A leucine juts from a loop of this target, a greasy spot in a site otherwise rich in threonine and glycine, with charged residues nearby. The protein is a ChrR-like protein with a cupin domain from Actinomycetes, and the sequence may cover just one domain of it.

Target: MLTRIARWAPGTTSGAEVIRHEYVEEVYLLEGELTDLTLQRTFRPGDYACRPPGMPHGPYTTGTGCVMLEIRYSAG

The binder is an antibody Fv. Starting design: VH: QVQLQQPGTELVKPGASVKLSCKASGYTFTRSFMHWVKQRPGQGLEWIGHIYAELRLINYNEKFKRMATLTVDKSSSTAYMQLSSLTSEDSAVYYCARTEIRHYHQIDYWGQGTSVTVSS VL: EIQMTQTTSSLSASLGDRVTISCRASQDIYDTLNWYQQKPDGTVKLLIYYASKLQSGVPSRFSGSGSGTDYSLTISNLEQEDIATYFCQQTDDTPWTFGGGTKLEIK

Folding the sequences together gives this model.
Amino acid sequence: MLTRIARWAPGTTSGAEVIRHEYVEEVYLLEGELTDLTLQRTFRPGDYACRPPGMPHGPYTTGTGCVMLEIRYSAG
Amino acid sequence: QVQLQQPGTELVKPGASVKLSCKASGYTFTRSFMHWVKQRPGQGLEWIGHIYAELRLINYNEKFKRMATLTVDKSSSTAYMQLSSLTSEDSAVYYCARTEIRHYHQIDYWGQGTSVTVSS
Amino acid sequence: EIQMTQTTSSLSASLGDRVTISCRASQDIYDTLNWYQQKPDGTVKLLIYYASKLQSGVPSRFSGSGSGTDYSLTISNLEQEDIATYFCQQTDDTPWTFGGGTKLEIK
Repeated sequence: MLTRIARWAPGTTSGAEVIRHEYVEEVYLLEGELTDLTLQRTFRPGDYACRPPGMPHGPYTTGTGCVMLEIRYSAG
Repeated sequence: QVQLQQPGTELVKPGASVKLSCKASGYTFTRSFMHWVKQRPGQGLEWIGHIYAELRLINYNEKFKRMATLTVDKSSSTAYMQLSSLTSEDSAVYYCARTEIRHYHQIDYWGQGTSVTVSS
Repeated sequence: EIQMTQTTSSLSASLGDRVTISCRASQDIYDTLNWYQQKPDGTVKLLIYYASKLQSGVPSRFSGSGSGTDYSLTISNLEQEDIATYFCQQTDDTPWTFGGGTKLEIK
């Protein structure tokens, strides 16, 4: 179980590989922009995403930097 | 000293296929997208699609999906685009251009383009 | 698909002039707007990214502005080397799309 505010500096990436995990992850973007390279979608402030267990996602990148609310928990 | 090397010209017959190459140097090839862009003589630019080299994640413009195939060879830092079933409407200059993943929205280096002429 | 419109297809100006090239998006693109210069020999270079940020190595007489759906490229103090076609491009959503281009000639 985790709830946090995360800040990424301009030019940050999560790495080169696709991410999978067994917990549910919810993300709400507060500032800047964040791109999911698997979805090829750029999230903006006010955007929300939920990653169910096992969903491939990322890697992520931000050119401008971003701030997000992250929530992680087990589905069952 | 980023460089994208493309052959200057290709001559092909209608109905044939061609495989265009783009050899990259001066940067980490696998941490980038390679884009392909078409320009007919005297016309604007059309984005064909891109490929993220590390994972081979591809997005095609639907307009080109049935005739273009994007691949990469990581060991030689070379991107390829195969164009199939060519017609005279496919005569154009084809550019490769790169985006680093850390700067996803910036196509910051372009090749000189390959001029493809389709004629009988 | 996001349409990008450059209503001026060609523009003629004198050396030393200041010119502005307009670009309109069919929907908000959140400043993910690039400007490119294509020289007569076909060479393409990125000038501006994120609507207003100057690419490294590009002269400061180039500037970009705008937001939402309306964007502009301004070239101050025109030089002979600025003879080119200028394209805007959005990267907000795939397919990525270009404006039709504005050909700049110096009279």

Heavy-chain residues carry the prefix H:, light-chain residues carry L:, and target residues, such as that leucine, L37, have none. Numbering runs sequentially along each chain. All structures, and all judgments of whether a change helps or harms binding, are computed rather than measured. Each design modifies the current lead and is compared with it.

## Design 1: H:Y52L and H:Y104A

Both tyrosines lie against L37. H:Y52, in CDR-H2, also hydrogen bonds to the backbone of A16, while H:Y104, in CDR-H3, touches T35. Predicted binding is greatly reduced, and the complex cannot be modelled with confidence. Losing both rings probably strips much of the cover from L37, though the blame cannot be divided.

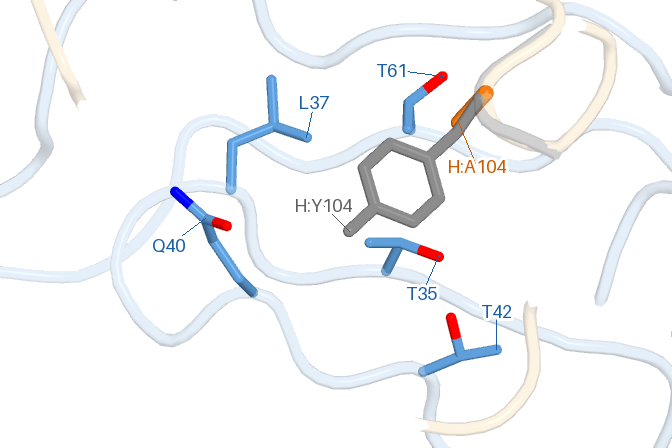
H:Y104A laid onto the earlier pose near T35, L37 and Q40, with the old side chain gray, the new one orange and target residues blue. Each close-up shows one of several predicted models, with close polar atoms joined by dashes; a bond that most other predictions lack is treated as absent in the text.

## Design 2: H:N59S

H:N59, in CDR-H2, hydrogen bonds to Q40. With serine there, predicted binding is essentially unchanged, and the starting design remains the lead. The shorter side chain only grazes Q40. H:L57 gains contact with L37, while H:R31 and H:Y52 lose their links to A16. The asparagine's hydrogen bond appears dispensable.

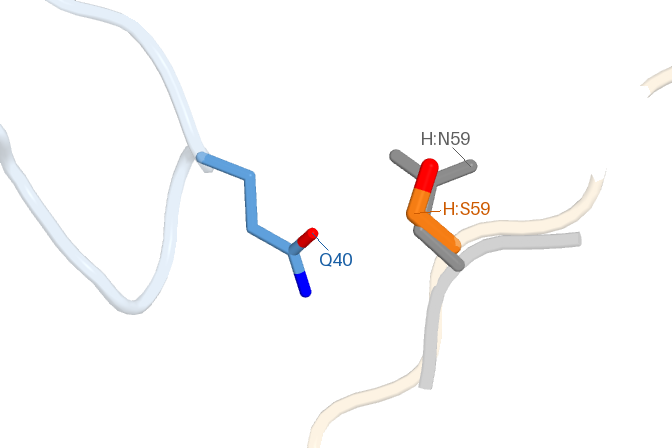
H:N59S beside Q40.

## Design 3: H:A53P, H:I101L and L:W96S

H:I101, in CDR-H3, touches T13 and L37, and its backbone hydrogen bonds to T61. Neither H:A53 nor L:W96 has a steady target contact. The design ranks far lower in the prediction, with no reliable placement on the target. Proline restricts the backbone and removing tryptophan can leave a cavity, so the damage may lie within the antibody.

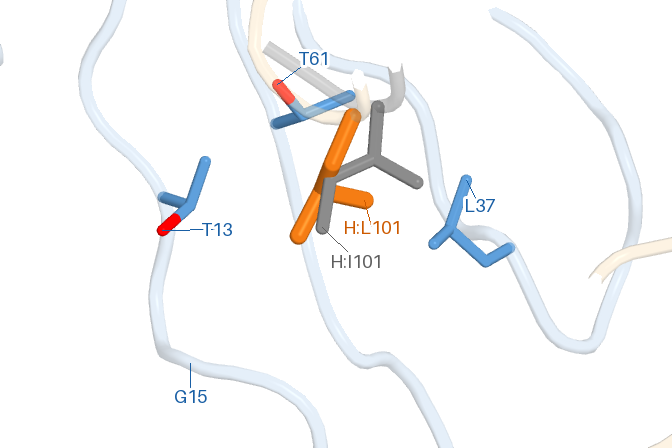
H:I101L with T13, G15, L37 and T61.

## Design 4: H:H105P

H:H105, in CDR-H3, rests against T42 and hydrogen bonds to it. The calculation strongly disfavors proline here and finds no convincing binding arrangement. Proline's side chain cannot make that bond, and its ring may distort the loop that also carries H:I101 and H:Y104.

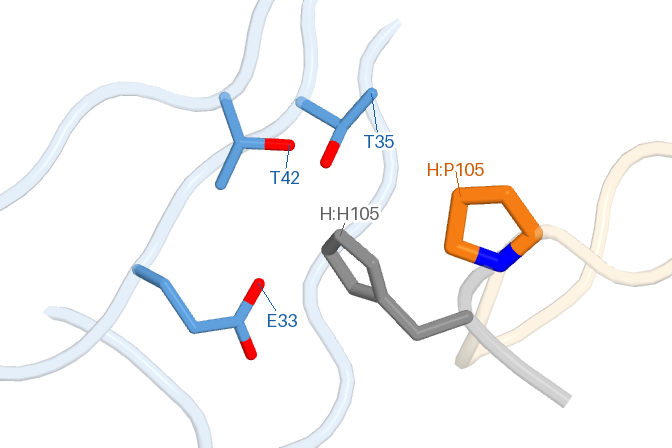
H:H105P near E33, T35 and T42.

## Design 5: H:R31M, H:L55M and H:N59S

H:R31, in CDR-H1, touches A16. In CDR-H2, H:L55 lies against P59 and H:N59 bonds to Q40. This combination comes out far ahead in the prediction and becomes the current lead.

H:M31 keeps the A16 contact, H:M55 reaches E17 and V18, and H:S59 just brushes Q40. H:Y52 now meets P59, and H:L57 meets L37. Flexible, nonpolar methionines plausibly suit this largely hydrophobic patch. Serine alone was neutral, which points toward the methionines, but neither is tested alone.

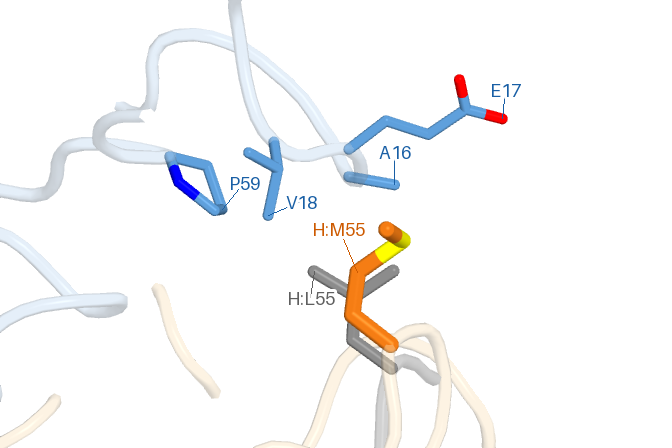
H:L55M among A16, E17, V18 and P59.

## Design 6: H:F33L

H:F33, in CDR-H1, presses against L37. Swapping it for leucine improves predicted binding, and the change is carried forward. H:L33 hardly reaches L37, but H:S59 now settles against Q40. The smaller side chain may let its neighbors fit better, though the contacts do not fully explain the gain.

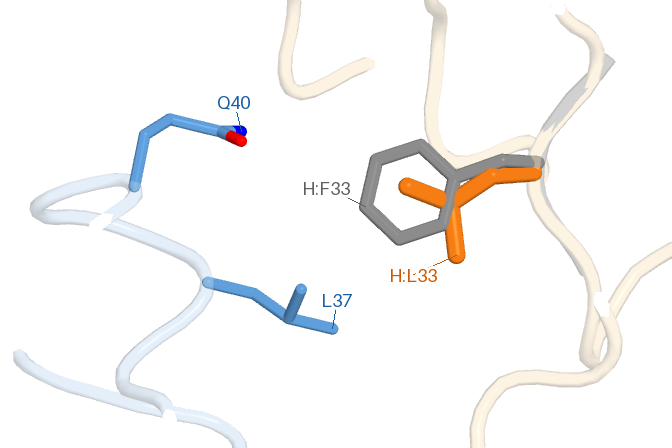
H:F33L with L37 and Q40.

## Design 7: H:S59D and L:D92L

H:S59 touches Q40, and L:D92, in CDR-L3, forms a salt bridge with R44. The pair falls far behind in the prediction, and the antibody docks differently. In that pose L:L92 touches P56, while H:D59 sits near the like-charged E17. Losing the salt bridge and adding an acid could both contribute.

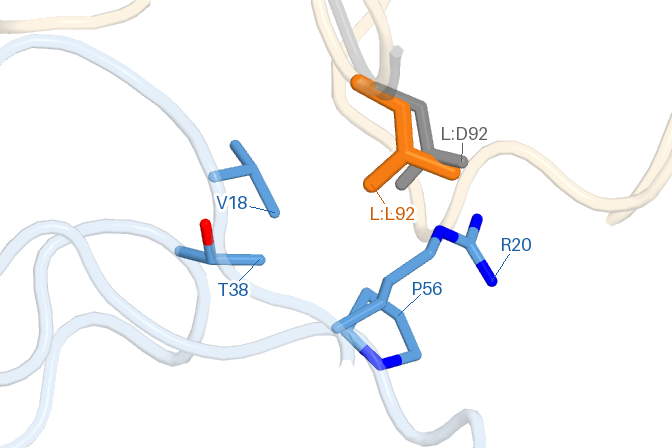
L:D92L near V18, R20, T38 and P56, with the old binder laid onto the new pose.

## Design 8: H:Y52W, H:L57Q and H:Y104A

In the current lead, H:Y52 bonds to the A16 backbone and touches L37 and P59. H:L57 lies against V18 and L37, and H:Y104 touches T35 and L37 while bonding to Q40. These changes are expected to reduce affinity sharply, and no trustworthy pose emerges. All three alter the nonpolar surroundings of L37, a likely source of trouble.

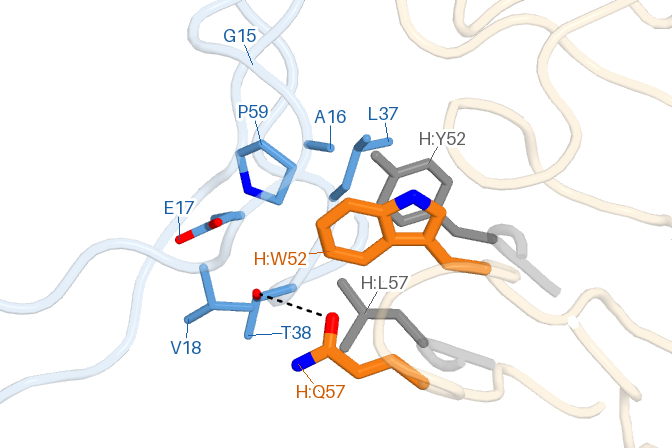
H:Y52W and H:L57Q near A16, V18, L37 and P59.

## Design 9: H:H105R, L:Y30N and L:T32V

H:H105 bonds to T42. In CDR-L1, L:Y30 leans on R44 and L:T32 skims it. Predicted binding stays about level, so the lead is kept.

H:R105 retains the T42 bond and adds a salt bridge to E33, but comes close to the positive R44. L:N30 still touches R44, and L:V32 grazes E33 and R44. Repulsion or the loss of the tyrosine ring may offset the new bridge.

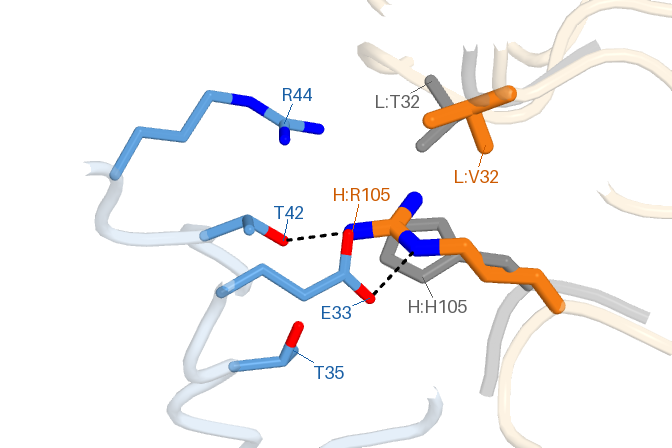
H:H105R and L:T32V with E33, T35, T42 and R44.

## Design 10: H:M31W, H:Y104L and L:Y50N

H:M31 touches A16, and H:Y104 spans T35, L37 and Q40. L:Y50, in CDR-L2, bonds to E33 and rests on T64. The calculation ranks this design much lower.

H:W31 covers G15 and A16, but H:L104 touches only T35 and T61, L:N50 scarcely reaches T64, and H:H105 loses T42. The shorter replacements for the tyrosines probably give up too much, although no change is isolated.

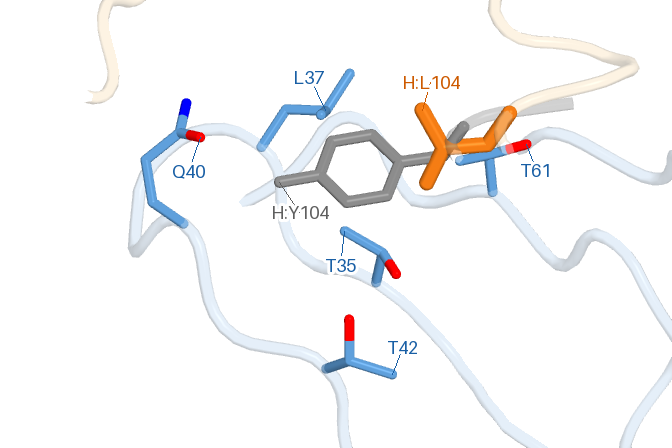
H:Y104L with T35, L37, Q40, T42 and T61.

## Design 11: L:D92I

Here the aspartate that pairs with R44 is changed alone. Predicted binding drops steeply, and the model cannot place the antibody with any certainty. Isoleucine has no charge to offer arginine. Together with the leucine in design 7, this suggests that the salt bridge helps anchor the pose.

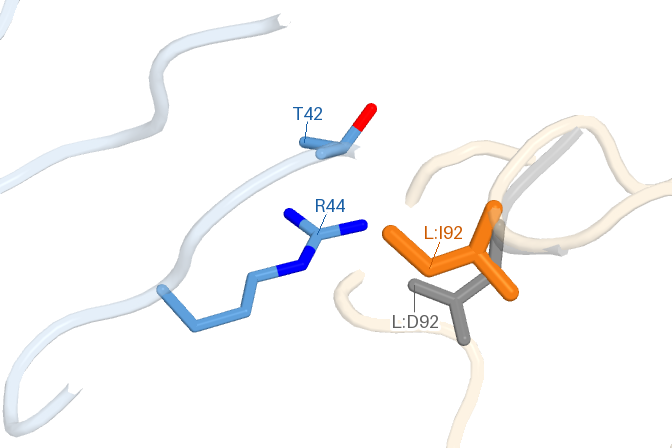
L:D92I laid onto the earlier pose beside T42 and R44.

## Design 12: H:Y52L, H:L57F and H:I101N

All three original residues touch L37. H:Y52 also engages A16 and P59, H:L57 meets V18, and H:I101 contacts T13 and T61. The result is heavily disfavored by the calculation.

H:L52 touches L37 and Q40 but loses the A16 bond, and H:F57 trades L37 for T38. H:N101 keeps the backbone bond to T61 but loses T13 and puts a polar amide against L37. Any of these could weaken the fit.

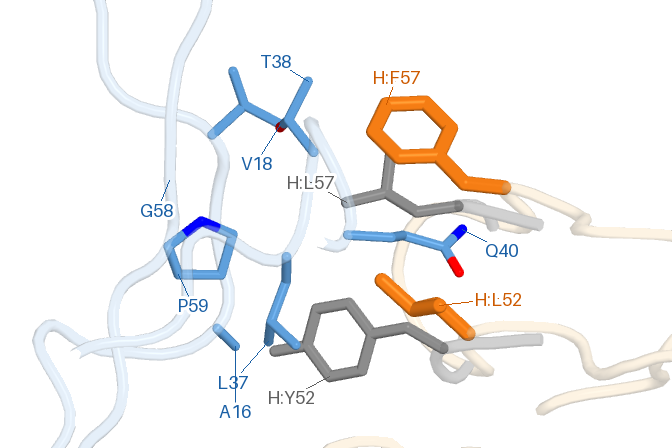
H:L57F and H:Y52L near A16, V18, L37, T38, Q40 and P59.

## Design 13: H:Y104Q

This design changes only the tyrosine that covers T35 and L37 and bonds to Q40. It comes out behind in the prediction.

H:Q104 hydrogen bonds to E33, T35 and the G63 backbone, but leaves L37 and Q40, while H:H105 shifts from T42 to E33. The new polar bonds apparently cannot replace a ring against L37. Alanine and leucine at this position also lack that ring.

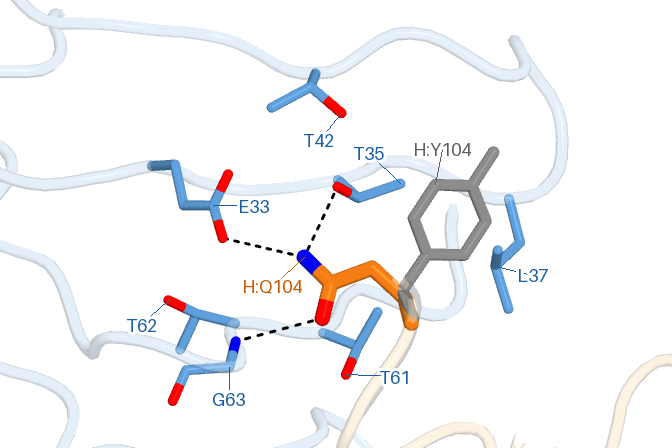
H:Y104Q among E33, T35, L37, T61 and G63.

## Design 14: H:H50N and H:H105R

H:H50, in CDR-H2, touches and hydrogen bonds to Q40, and H:H105 does the same with T42. Replacing both is expected to enhance affinity, and this becomes the current lead.

H:N50 preserves the Q40 bond. H:R105 forms a salt bridge with E33 and bonds to T35 and T42, still close to R44. H:Y52 gains packing with A16 and L:Y50 with E33, while H:I101 loses T13. Arginine's long reach seems to suit this polar patch, but it was also present in the neutral design 9, so the credit stays with the pair.

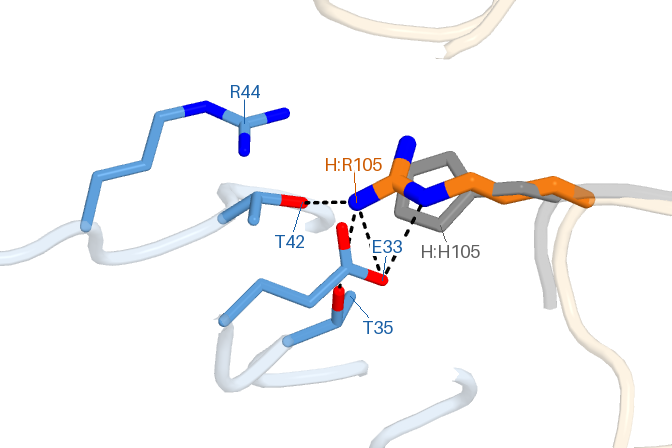
H:H105R with E33, T35, T42 and R44.

## Design 15: H:Y52W and L:Y50R

H:Y52 bonds to the A16 backbone and touches A16, L37 and P59. L:Y50 bonds to E33 and lies along G63 and T64. Predicted binding is reduced.

H:W52 keeps the packing but loses the hydrogen bond, and neighboring contacts rearrange. L:R50 forms a salt bridge with E33 but leaves G63. With H:R105 already pairing with E33 in the lead, another arginine may add little.

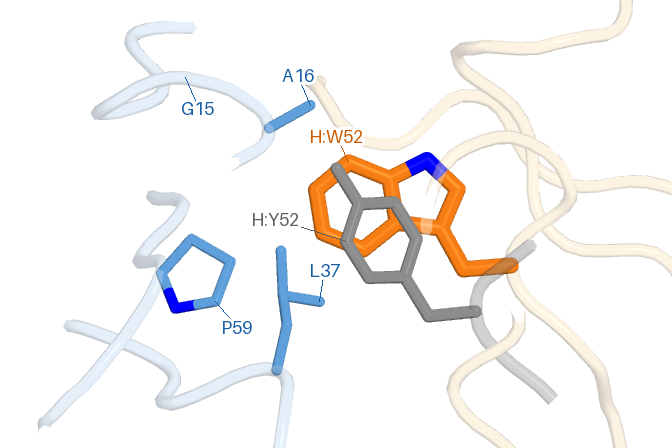
H:Y52W with G15, A16, L37 and P59.

## Design 16: H:M31K and H:L57W

H:M31 rests on A16, and H:L57 on V18 and L37. The variant ranks lower in the calculation.

H:K31 finds no steady partner. H:W57 spreads to T38 and P59, but H:M55 loses V18, H:S59 loses Q40 and H:I101 loses P59. The large ring may crowd its neighbors, and lysine may prefer water to the small nonpolar A16.

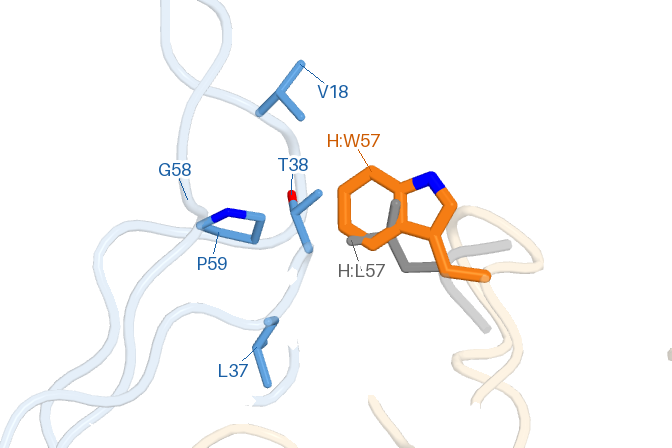
H:L57W with V18, L37, T38 and P59.

## Design 17: H:M55L and H:I101L

H:M55 touches E17 and V18, while H:I101 touches L37 and P59 and bonds through its backbone to T61. These conservative changes leave the design behind in the prediction.

H:L55 adds P59, and H:L101 keeps L37 and the T61 bond while exchanging P59 for T13. However, H:Y52 and H:E54 lose packing with A16, and H:L57 loses V18. Side-chain shape seems to matter even when the chemistry is similar.

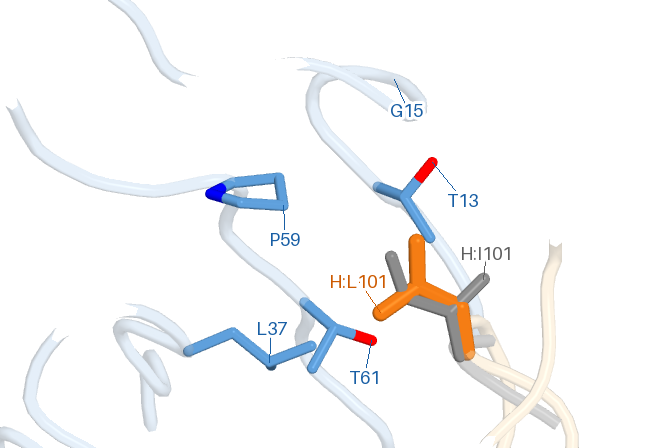
H:I101L with T13, L37, P59 and T61.

## What the target wants

The best overall is design 14, which carries H:R31M, H:F33L, H:H50N, H:L55M, H:N59S and H:H105R with the original light chain. It ranks far above the start in predicted binding, and its interface is modelled with confidence.

Final design: VH: QVQLQQPGTELVKPGASVKLSCKASGYTFTMSLMHWVKQRPGQGLEWIGNIYAEMRLISYNEKFKRMATLTVDKSSSTAYMQLSSLTSEDSAVYYCARTEIRHYRQIDYWGQGTSVTVSS VL: EIQMTQTTSSLSASLGDRVTISCRASQDIYDTLNWYQQKPDGTVKLLIYYASKLQSGVPSRFSGSGSGTDYSLTISNLEQEDIATYFCQQTDDTPWTFGGGTKLEIK

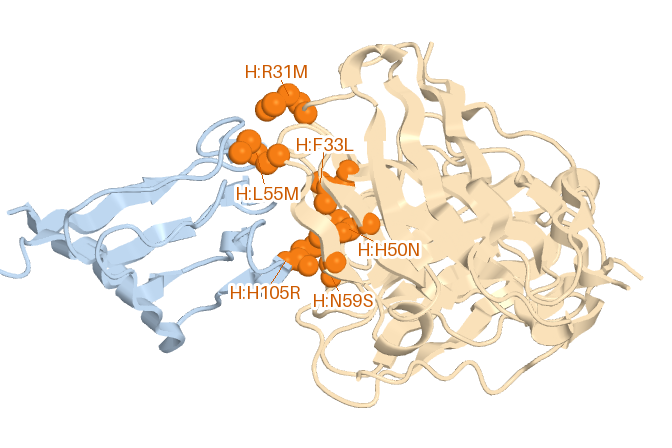
The final complex, with the target pale blue, the binder pale orange and side chains that differ from the start as orange spheres.

The predictions favor a snug nonpolar collar around L37, made of H:Y52, H:L57, H:I101 and H:Y104. The tyrosines combine rings with hydrogen bonds, to the A16 backbone and Q40 respectively. The evidence is most direct for H:Y104, since the others were only changed in groups. Nearby, the calculation favors leucine over phenylalanine at H:33, and the best combination puts methionines at H:31 and H:55 against A16, E17 and V18.

On the polar side, the predictions favor an acid at L:92 facing R44 and a hydrogen-bonding side chain at H:105 for T42, with arginine also reaching E33 and T35. L:Y50 engages E33 as well, and small polar residues at H:50 and H:59 suffice beside Q40.

The clearest things to avoid, by these predictions, are a hydrophobic residue at L:92, proline at H:105 and loss of the ring at H:104. Extra bulk in CDR-H2 also appears only in lower-ranked combinations, and a new contact seems worth little if it displaces those around it.